The target is a YegP family protein from Actinomycetes: MTATFELYRDKTGEYRFRLKAGNGQIIATGQGYASRSGALQGIESVKKNAASADVVEITVATVASRPGAGSSPDPGEDDAPQ

The starting antibody Fv, numbered sequentially along each chain: VH: QVQLQQSGPEVVKPGASVKMSCKASGYTFTDNDMHWVRQKPGQGLDWIGYIDPEDGEADYDEKFKGKATLTSDTSTSTAYMELSSLRSEDTAVYYCARGGGGPGLLNLLVYWGQGTLVTVSS VL: DIVMTQSPDSLAVSLGERVTMNCKSSQSLFHSEHQKNYLAWYQQKPGQSPKLLIYWASTRASGVPDRFSGSGSGTDFTLTISSVQAEDVAVYYCQQYYDGVTFGGGTKLEIK

The two are predicted to dock like this:
């Protein structure tokens, strides 16, 4: 069985992807995108970066509020409707 | 400036089909979904469905599956809706409306056409 | 499906009065990932197409006068017109865009 990226639209209308292993288990998910092409570019970004990405463990304790300690920004606020 | 220009009014008999158009200008046509909304005389707004002009895929509210067909032509920046097997209760104004741009805004109906009146009478 | 219920069905006020109208959804419209309420308000003047007034429950669309404001969260939302003008005669619709698209039944505003 081959691993696949599944591209779909969620109920809010956003484009999302998930990576399924060959056994069908979901092993990663993407954020919501405003376009199909945006989600496809997100998939390509995963393909380019995943193999070389470092694993960094984030502590839950506030260790002196170190600058740059990774918190994810909010899930993405886009422009007002145009 | 975004503009949605809809085709003119239609008077048809029961059982007929009608195909109406919504010509878009003032933005890149493939960047946004095009939604369609029905308003029966003196009544509220019913969402019909949308089409994504980027890939031509459409989705419909359940009560319009088999009744409405959404298509688009990117070369003319025009969205179309065809209504089939018309009955008197299909008499309504039909609007096209452009979806918002950006995550979370895709189902927000930002710009509206002027509406196409379809009258179904014997 | 998410059911949207508006109240009142209609109301009549004098020029300059403050108006509130309500919209309730059958489930929460708050999206935790985006931290936003997926609720919009539209104005439809007689003989015209709807016009977007408010999105994200409380954000005014471009060109909408300051007298229009939206509030609420979760399942309960309010549109307020702080000082009604003659040109505000319209039907006002709320819309959820959390799960597909559903409109409320509308609130008709008249000047008495």
């Amino acid at each position: 069985m081959t691993a696949t990226f599944e591209l779909y639209r969620d109920k809010t209308g956003e484009y999302r992807f998930r990576l399924k292993a060959g056994n069908g288990q979901i092993i990663a998910t993407g954020q919501g995108y405003a376009s199909r092409s945006g989600a496809l570019q997100g998939i390509e970004s995963v393909k380019k970066n995943a193999a070389s990405a470092d694993v960094v463990e984030i502590t839950v304790a506030t260790v002196a509020s170190r600058p740059g300690a990774g918190s994810s920004p909010d899930p993405g606020e886009d422009d007002a409707p145009q | 400036q975004v503009q949605l220009q809809q085709s003119g009014p239609e008077v048809v008999k029961p059982g007929a089909s009608v195909k109406m158009s919504c010509k878009a200008s003032g933005y890149t046509f493939t960047d946004n979904d095009m939604h369609w909304v029905r308003q029966k005389p003196g009544q509220g707004l019913d969402w019909i469905g949308y089409i994504d002009p980027e890939d031509g895929e459409a989705d419909y509210d359940e009560k319009f599956k088999g009744k409405a067909t959404l298509t688009s032509d990117t070369s003319t920046s025009t969205a179309y809706m065809e209504l089939s097997s018309l009955r008197s209760e299909d008499t309504a104004v039909y609007y096209c409306a452009r979806g918002g741009g950006g995550p979370g805004l895709l189902n927000l109906l930002v710009y509206w056409g002027q509406g196409t009146l379809v009258t179904v009478s014997s | 499906d998410i059911v949207m219920t508006q109240s009142p069905d209609s109301l009549a006020v004098s020029l300059g009065e403050r108006v509130t109208m309500n919209c309730k959804s059958s489930q929460s419209l708050f999206h935790s990932e985006h931290q936003k309420n997926y609720l919009a308000w539209y104005q439809q003047k007689p003989g015209q197409s709807p016009k977007l007034l408010i999105y994200w429950a409380s954000t005014r669309a471009s060109g909408v006068p300051d007298r229009f404001s939206g509030s609420g969260s979760g399942t309960d939302f309010t549109l307020t017109i702080s000082s009604v003008q003659a040109e505000d005669v319209a039907v006002y619709y709320c819309q959820q865009y959390y799960d597909g698209v559903t409109f409320g039944g509308g609130t008709k505003l008249e000047i008495k």

All structures and binding outcomes here are computed predictions, with no affinity measurements behind them.

If you make VL Y55F+D99E, predicted binding goes down. In the starting design, framework residue VL Y55 lies against target A80 and P81, and D99 in CDR-L3 against target K11. Removing a hydroxyl and lengthening an acid are conservative changes, yet the mutant cannot be placed reliably on the target, and either could be responsible.

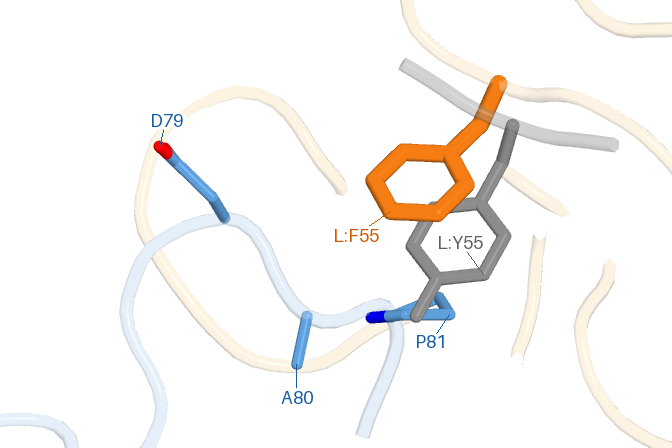
VL Y55F near target D79, A80 and P81, with the old side chain gray, the new one orange and target residues blue. Here and below, any dashes link polar atoms that lie close in one sampled model; a bond that most other predictions lack is treated as absent in the text.

Provided VL H34P+Y55M is present, the binder's hold is expected to loosen. VL H34 in CDR-L1 hydrogen bonds to target E14, which proline cannot do, and methionine takes the flat ring away from target P81. Either loss could matter, though the mutant's pose is too uncertain to tell.

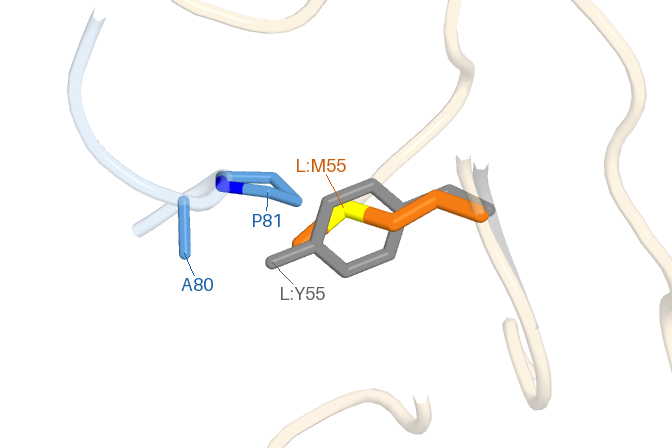
VL Y55M, overlaid on the parent's pose, with target A80 and P81.

What VH Y111D does to predicted binding is leave it about as is. This CDR-H3 tyrosine rests on Q82, the target's last residue. The aspartate's contacts are uncertain, but the result suggests the ring contributes little.

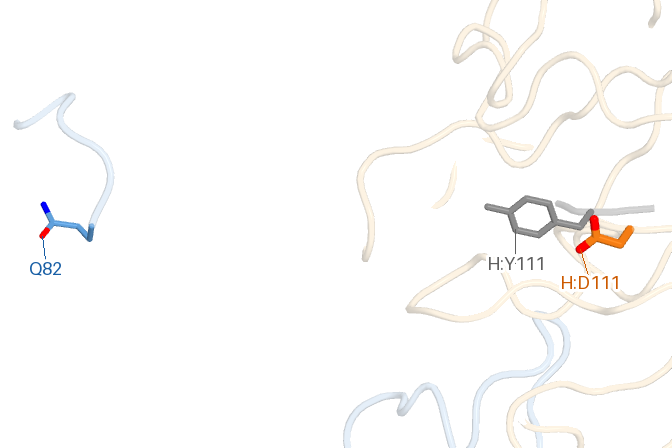
VH Y111D with target Q82.

If we introduce VH G104S + VL G100A, we expect looser binding. Both glycines hydrogen bond through their backbones, VH G104 to target E14 and VL G100 to the backbone of target K11. An added side chain might crowd or reshape either loop, but no dependable pose shows which.

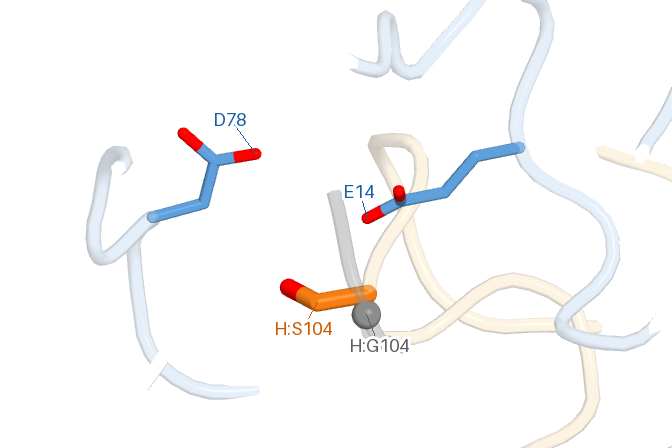
VH G104S, overlaid on the parent's pose, with target E14 and D78.

The CDR-H3 substitution VH Y111H leaves modelled binding roughly unchanged. The pose shifts, and histidine keeps no lasting contact with the target. As with aspartate, the packing on target Q82 appears dispensable.

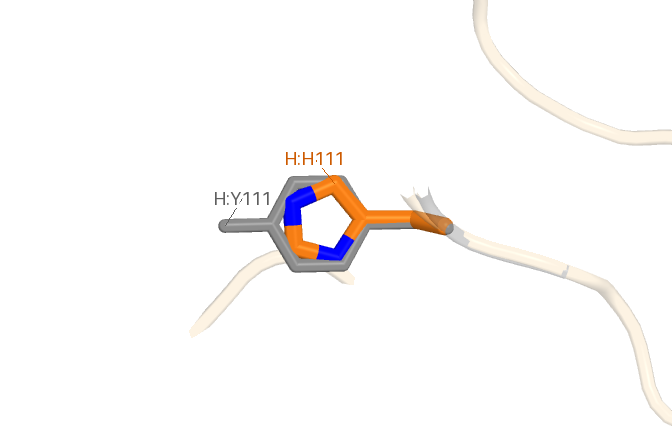
VH Y111H, with the parent overlaid on the new pose and no target residue close enough to draw.

If you make VH L106Y, predicted binding drops. This CDR-H3 leucine fits against target G13, E14 and A34. A broad, rigid ring may sit poorly there, although the mutant offers no trustworthy pose to check.

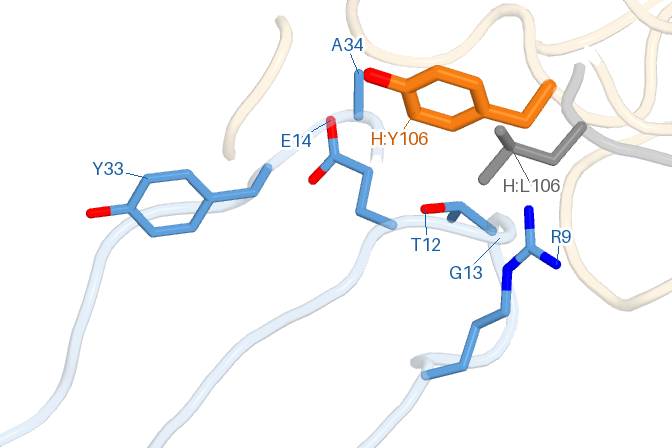
VH L106Y among target R9, T12, G13, E14, Y33 and A34.

With VH E54V+L105N present, the hold is expected to loosen. Valine cannot reproduce the hydrogen bond from VH E54 in CDR-H2 to target S37. Asparagine puts a polar group where VH L105 grazes target D79, A80 and P81. The pose is unresolved, and the two effects cannot be separated.

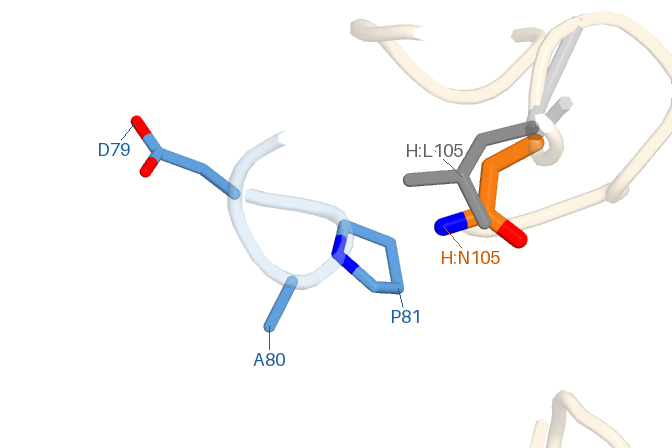
VH L105N, overlaid on the parent's pose, with target D79, A80 and P81.

What VL H34W+Y55M does to predicted binding is weaken it. Tryptophan is much bulkier than the histidine that bonds to target E14, and no clear pose emerges. Y55M is shared with the H34P mutant, so it could account for both results.

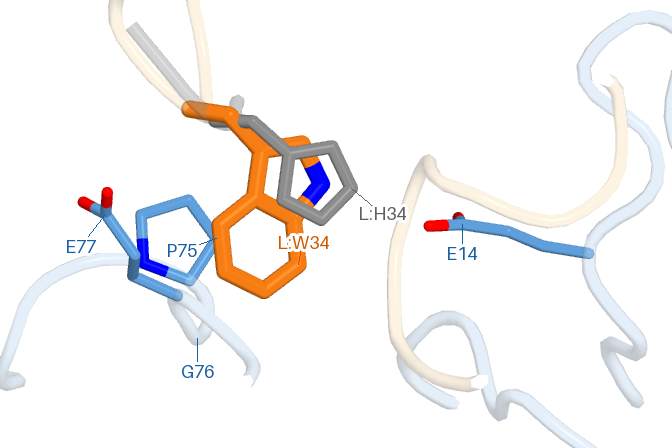
VL H34W, overlaid on the parent's pose, with target E14, P75, G76 and E77.

If we introduce VH D33G + VL Y97L, the model gives looser binding and no reliable pose. VH D33 in CDR-H1 forms a salt bridge with target R9, while VL Y97 only brushes target T12. Losing the charge pair is the likelier cause, though it is not tested alone.

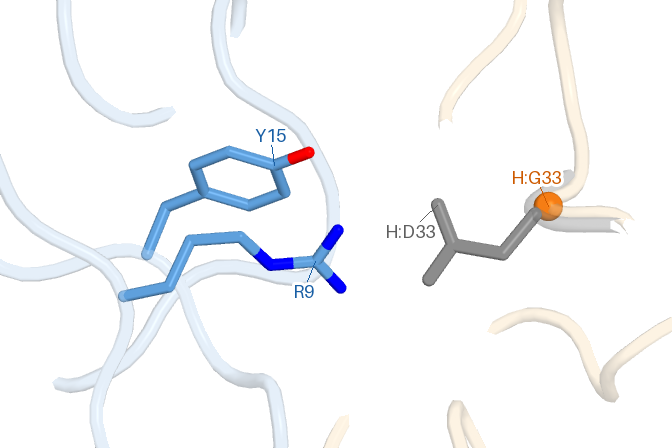
VH D33G, overlaid on the parent's pose, with target R9 and Y15.

The CDR1 pair VH D33E + VL E33P weakens predicted binding. The parent's aspartate pairs with target R9, and its glutamate with target R16. The mutant, whose placement is uncertain, lengthens the first acid and removes the second, so it may disturb either salt bridge.

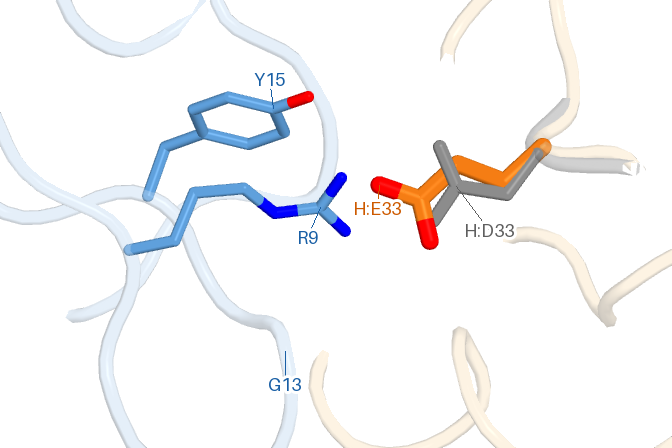
VH D33E, overlaid on the parent's pose, with target R9, G13 and Y15.

If you make VL E33L+Y55V, computed binding goes down. Leucine has no charge to offer target R16, and valine has less surface than tyrosine to lay on target A80 and P81. Both are plausible costs, with no firm pose to decide between them.

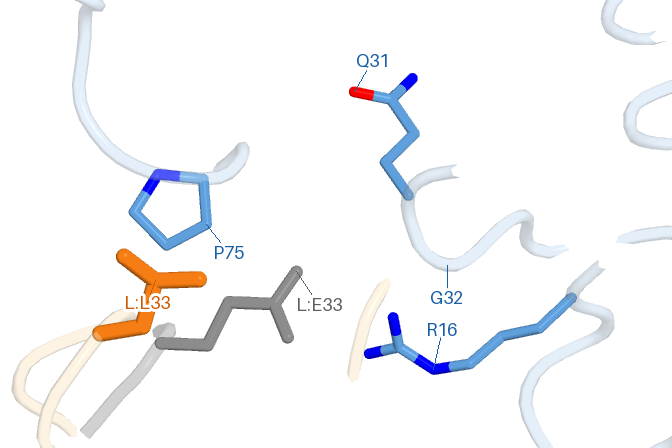
VL E33L, overlaid on the parent's pose, with target R16, Q31, G32 and P75.

Provided VH G101L + VL Y55H is present, the predicted hold loosens and the pose becomes uncertain. Leucine adds hydrophobic bulk where VH G101 skims the acidic target D78 and D79, and histidine offers target P81 a smaller, more polar ring. Every mutant replacing VL Y55 has fared worse, but always with a second substitution.

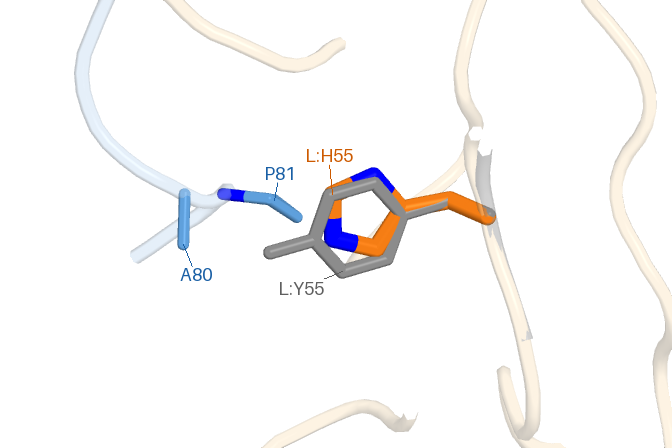
VL Y55H, overlaid on the parent's pose, with target A80 and P81.

What VH L105I+N107L does to predicted binding is strengthen it greatly. VH I105 packs on target P81, which leucine only grazed. VH L107 trades asparagine's hydrogen bond to the target T12 backbone for packing on T12 and G13. As the pose shifts, VL Y98 meets target K11, while VH L106 leaves target G13 and VH L108 leaves target P81. A better nonpolar fit along CDR-H3 probably explains the gain, which belongs to the pair. This mutant becomes the parent.

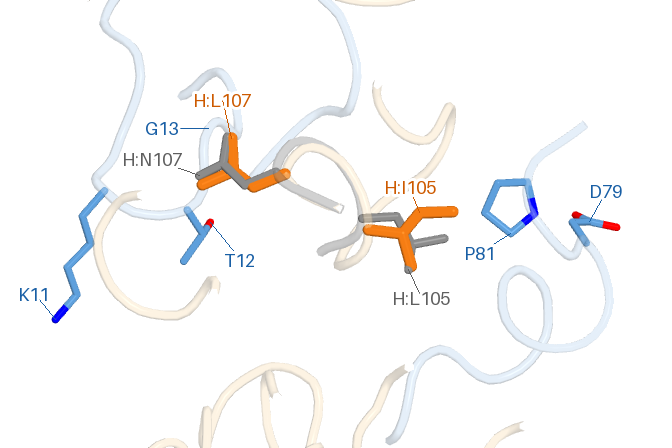
VH N107L and L105I, with the previous parent overlaid on the new pose, near target K11, T12, G13, D79 and P81.

If we introduce VH Y50F+L106R, we expect roughly steady binding. VH F50 packs on target R9 as tyrosine did. VH R106, replacing a leucine on target E14 and A34, lies against G13 and Y15 and hydrogen bonds to the A34 backbone, but brings its positive charge close to R9. Its flexibility may let it fit where tyrosine seemingly could not in the starting design.

Elsewhere, VH D52 gains salt bridges to target R9 and R36, VH E54 swaps its bond to target S37 for packing on R36, and VL Y98 loses target K11. The changes appear to cancel, and the parent is kept.

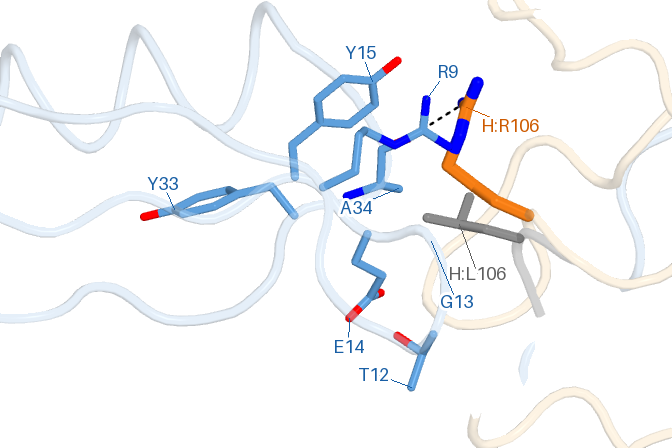
VH L106R among target R9, T12, G13, E14, Y15, Y33 and A34.

The CDR-H3 substitution VH G102I strengthens predicted binding. Glycine hardly reaches target A34, whereas isoleucine packs on target E77 in a shifted pose. Neighbouring VH P103 now rests on target E14 and Y33, and VH E54 hydrogen bonds to the target R36 backbone, though VL Y98 loses target K11. The branched side chain may both add surface and steady a glycine-rich loop. It is carried forward.

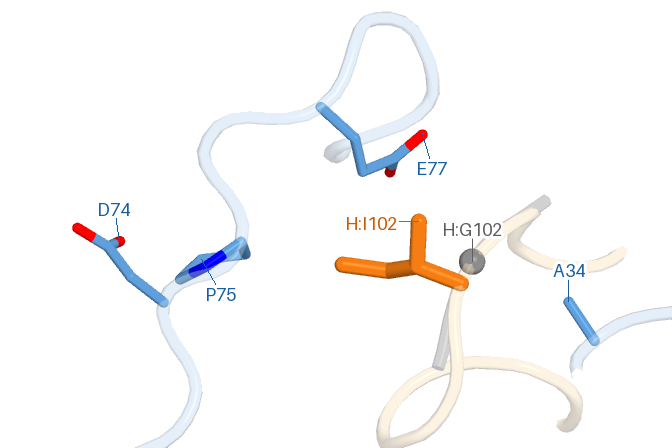
VH G102I with target A34, D74, P75 and E77.

If you make VH Y50T + VL Y38W, predicted binding falls sharply. Threonine removes the ring lying on target R9, while tryptophan enlarges the ring on target T12. Lost packing or crowding could each explain it, and there is no reliable pose to distinguish them.

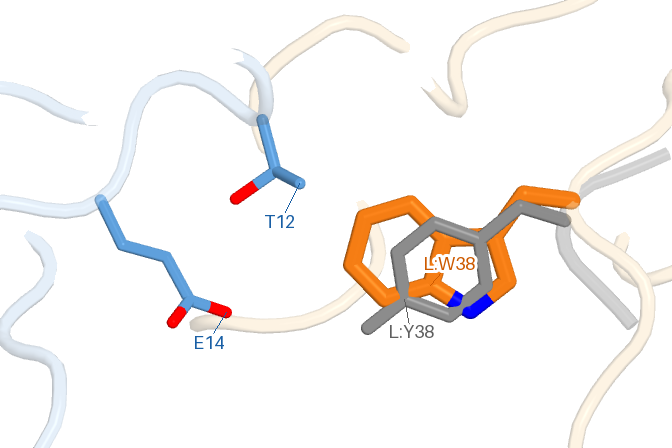
VL Y38W with target T12 and E14.

Provided VL E33K is present, the hold is expected to loosen greatly. The parent's glutamate forms a salt bridge with target R16, despite lying near the like-charged target E14. Lysine yields no convincing pose, probably because it turns that attraction into repulsion. The earlier proline and leucine mutants are consistent with a need for the acid.

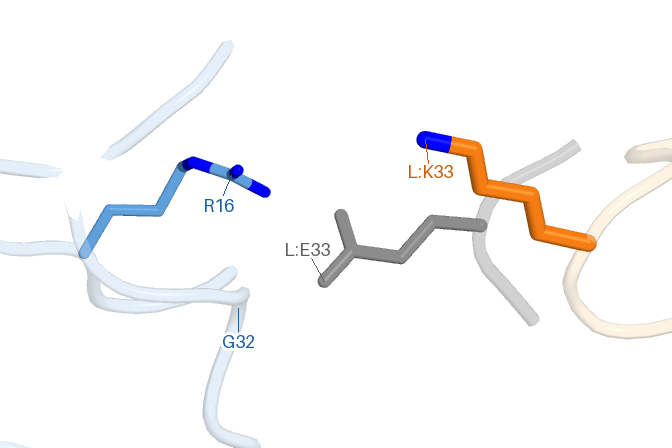
VL E33K with target R16 and G32.

What VL H34R+G100R does to predicted binding is strengthen it. VL R34 turns histidine's hydrogen bond with target E14 into a salt bridge, although it sits near the positive target R16. VL R100 keeps the backbone bond to target K11, so that bond does not require glycine. VH I102 also gains packing on target P73. The new charge pair is a plausible cause, but neither substitution is tested alone, and both are kept.

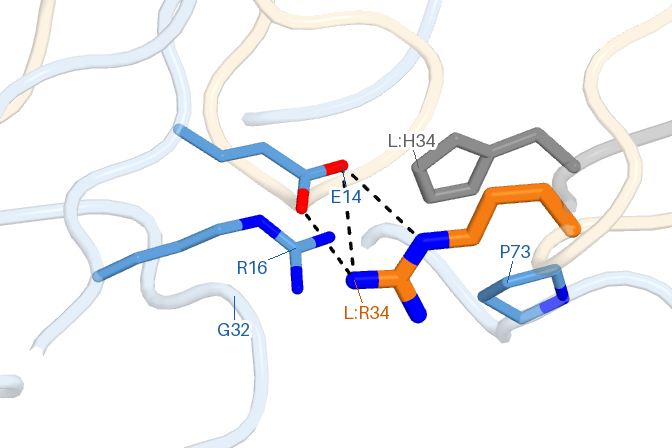
VL H34R with target E14, R16, G32 and P73.

The best design carries VH G102I+L105I+N107L and VL H34R+G100R. It is predicted to bind far better than the starting design, with moderate confidence in the modelled interface.

Its sequence: VH: QVQLQQSGPEVVKPGASVKMSCKASGYTFTDNDMHWVRQKPGQGLDWIGYIDPEDGEADYDEKFKGKATLTSDTSTSTAYMELSSLRSEDTAVYYCARGGGIPGILLLLVYWGQGTLVTVSS VL: DIVMTQSPDSLAVSLGERVTMNCKSSQSLFHSERQKNYLAWYQQKPGQSPKLLIYWASTRASGVPDRFSGSGSGTDFTLTISSVQAEDVAVYYCQQYYDRVTFGGGTKLEIK

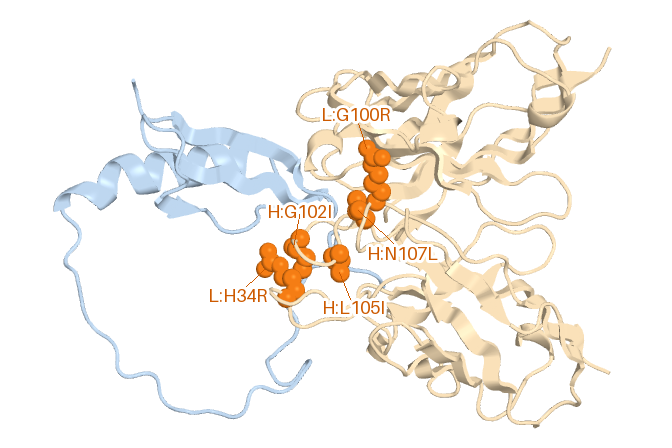
The final complex, with the target pale blue, the binder pale orange and side chains that differ from the start as orange spheres.

The predictions favor a binder that matches the charges along the target's R9 to R16 stretch. The clearest case is an acid at VL 33 facing target R16. The best design also places aspartates at VH 33 and 52 against target R9, and arginine at VL 34 against target E14. It retains VH E54 and D55 beside target R36 and S37, and backbone hydrogen bonds from VH 104 and VL 100.

In CDR-H3, they favor aliphatic side chains: isoleucine at VH 102 toward the target's proline-rich tail, the I105 and L107 pair, and leucine at VH 106 over target G13, E14 and A34. VH 111 tolerates polar replacements. The predictions argue against lysine at VL 33 and tyrosine at VH 106. More tentatively, since the evidence comes from paired substitutions, they favor keeping an aromatic ring at VH 50 and tyrosines at VL 38 and 55.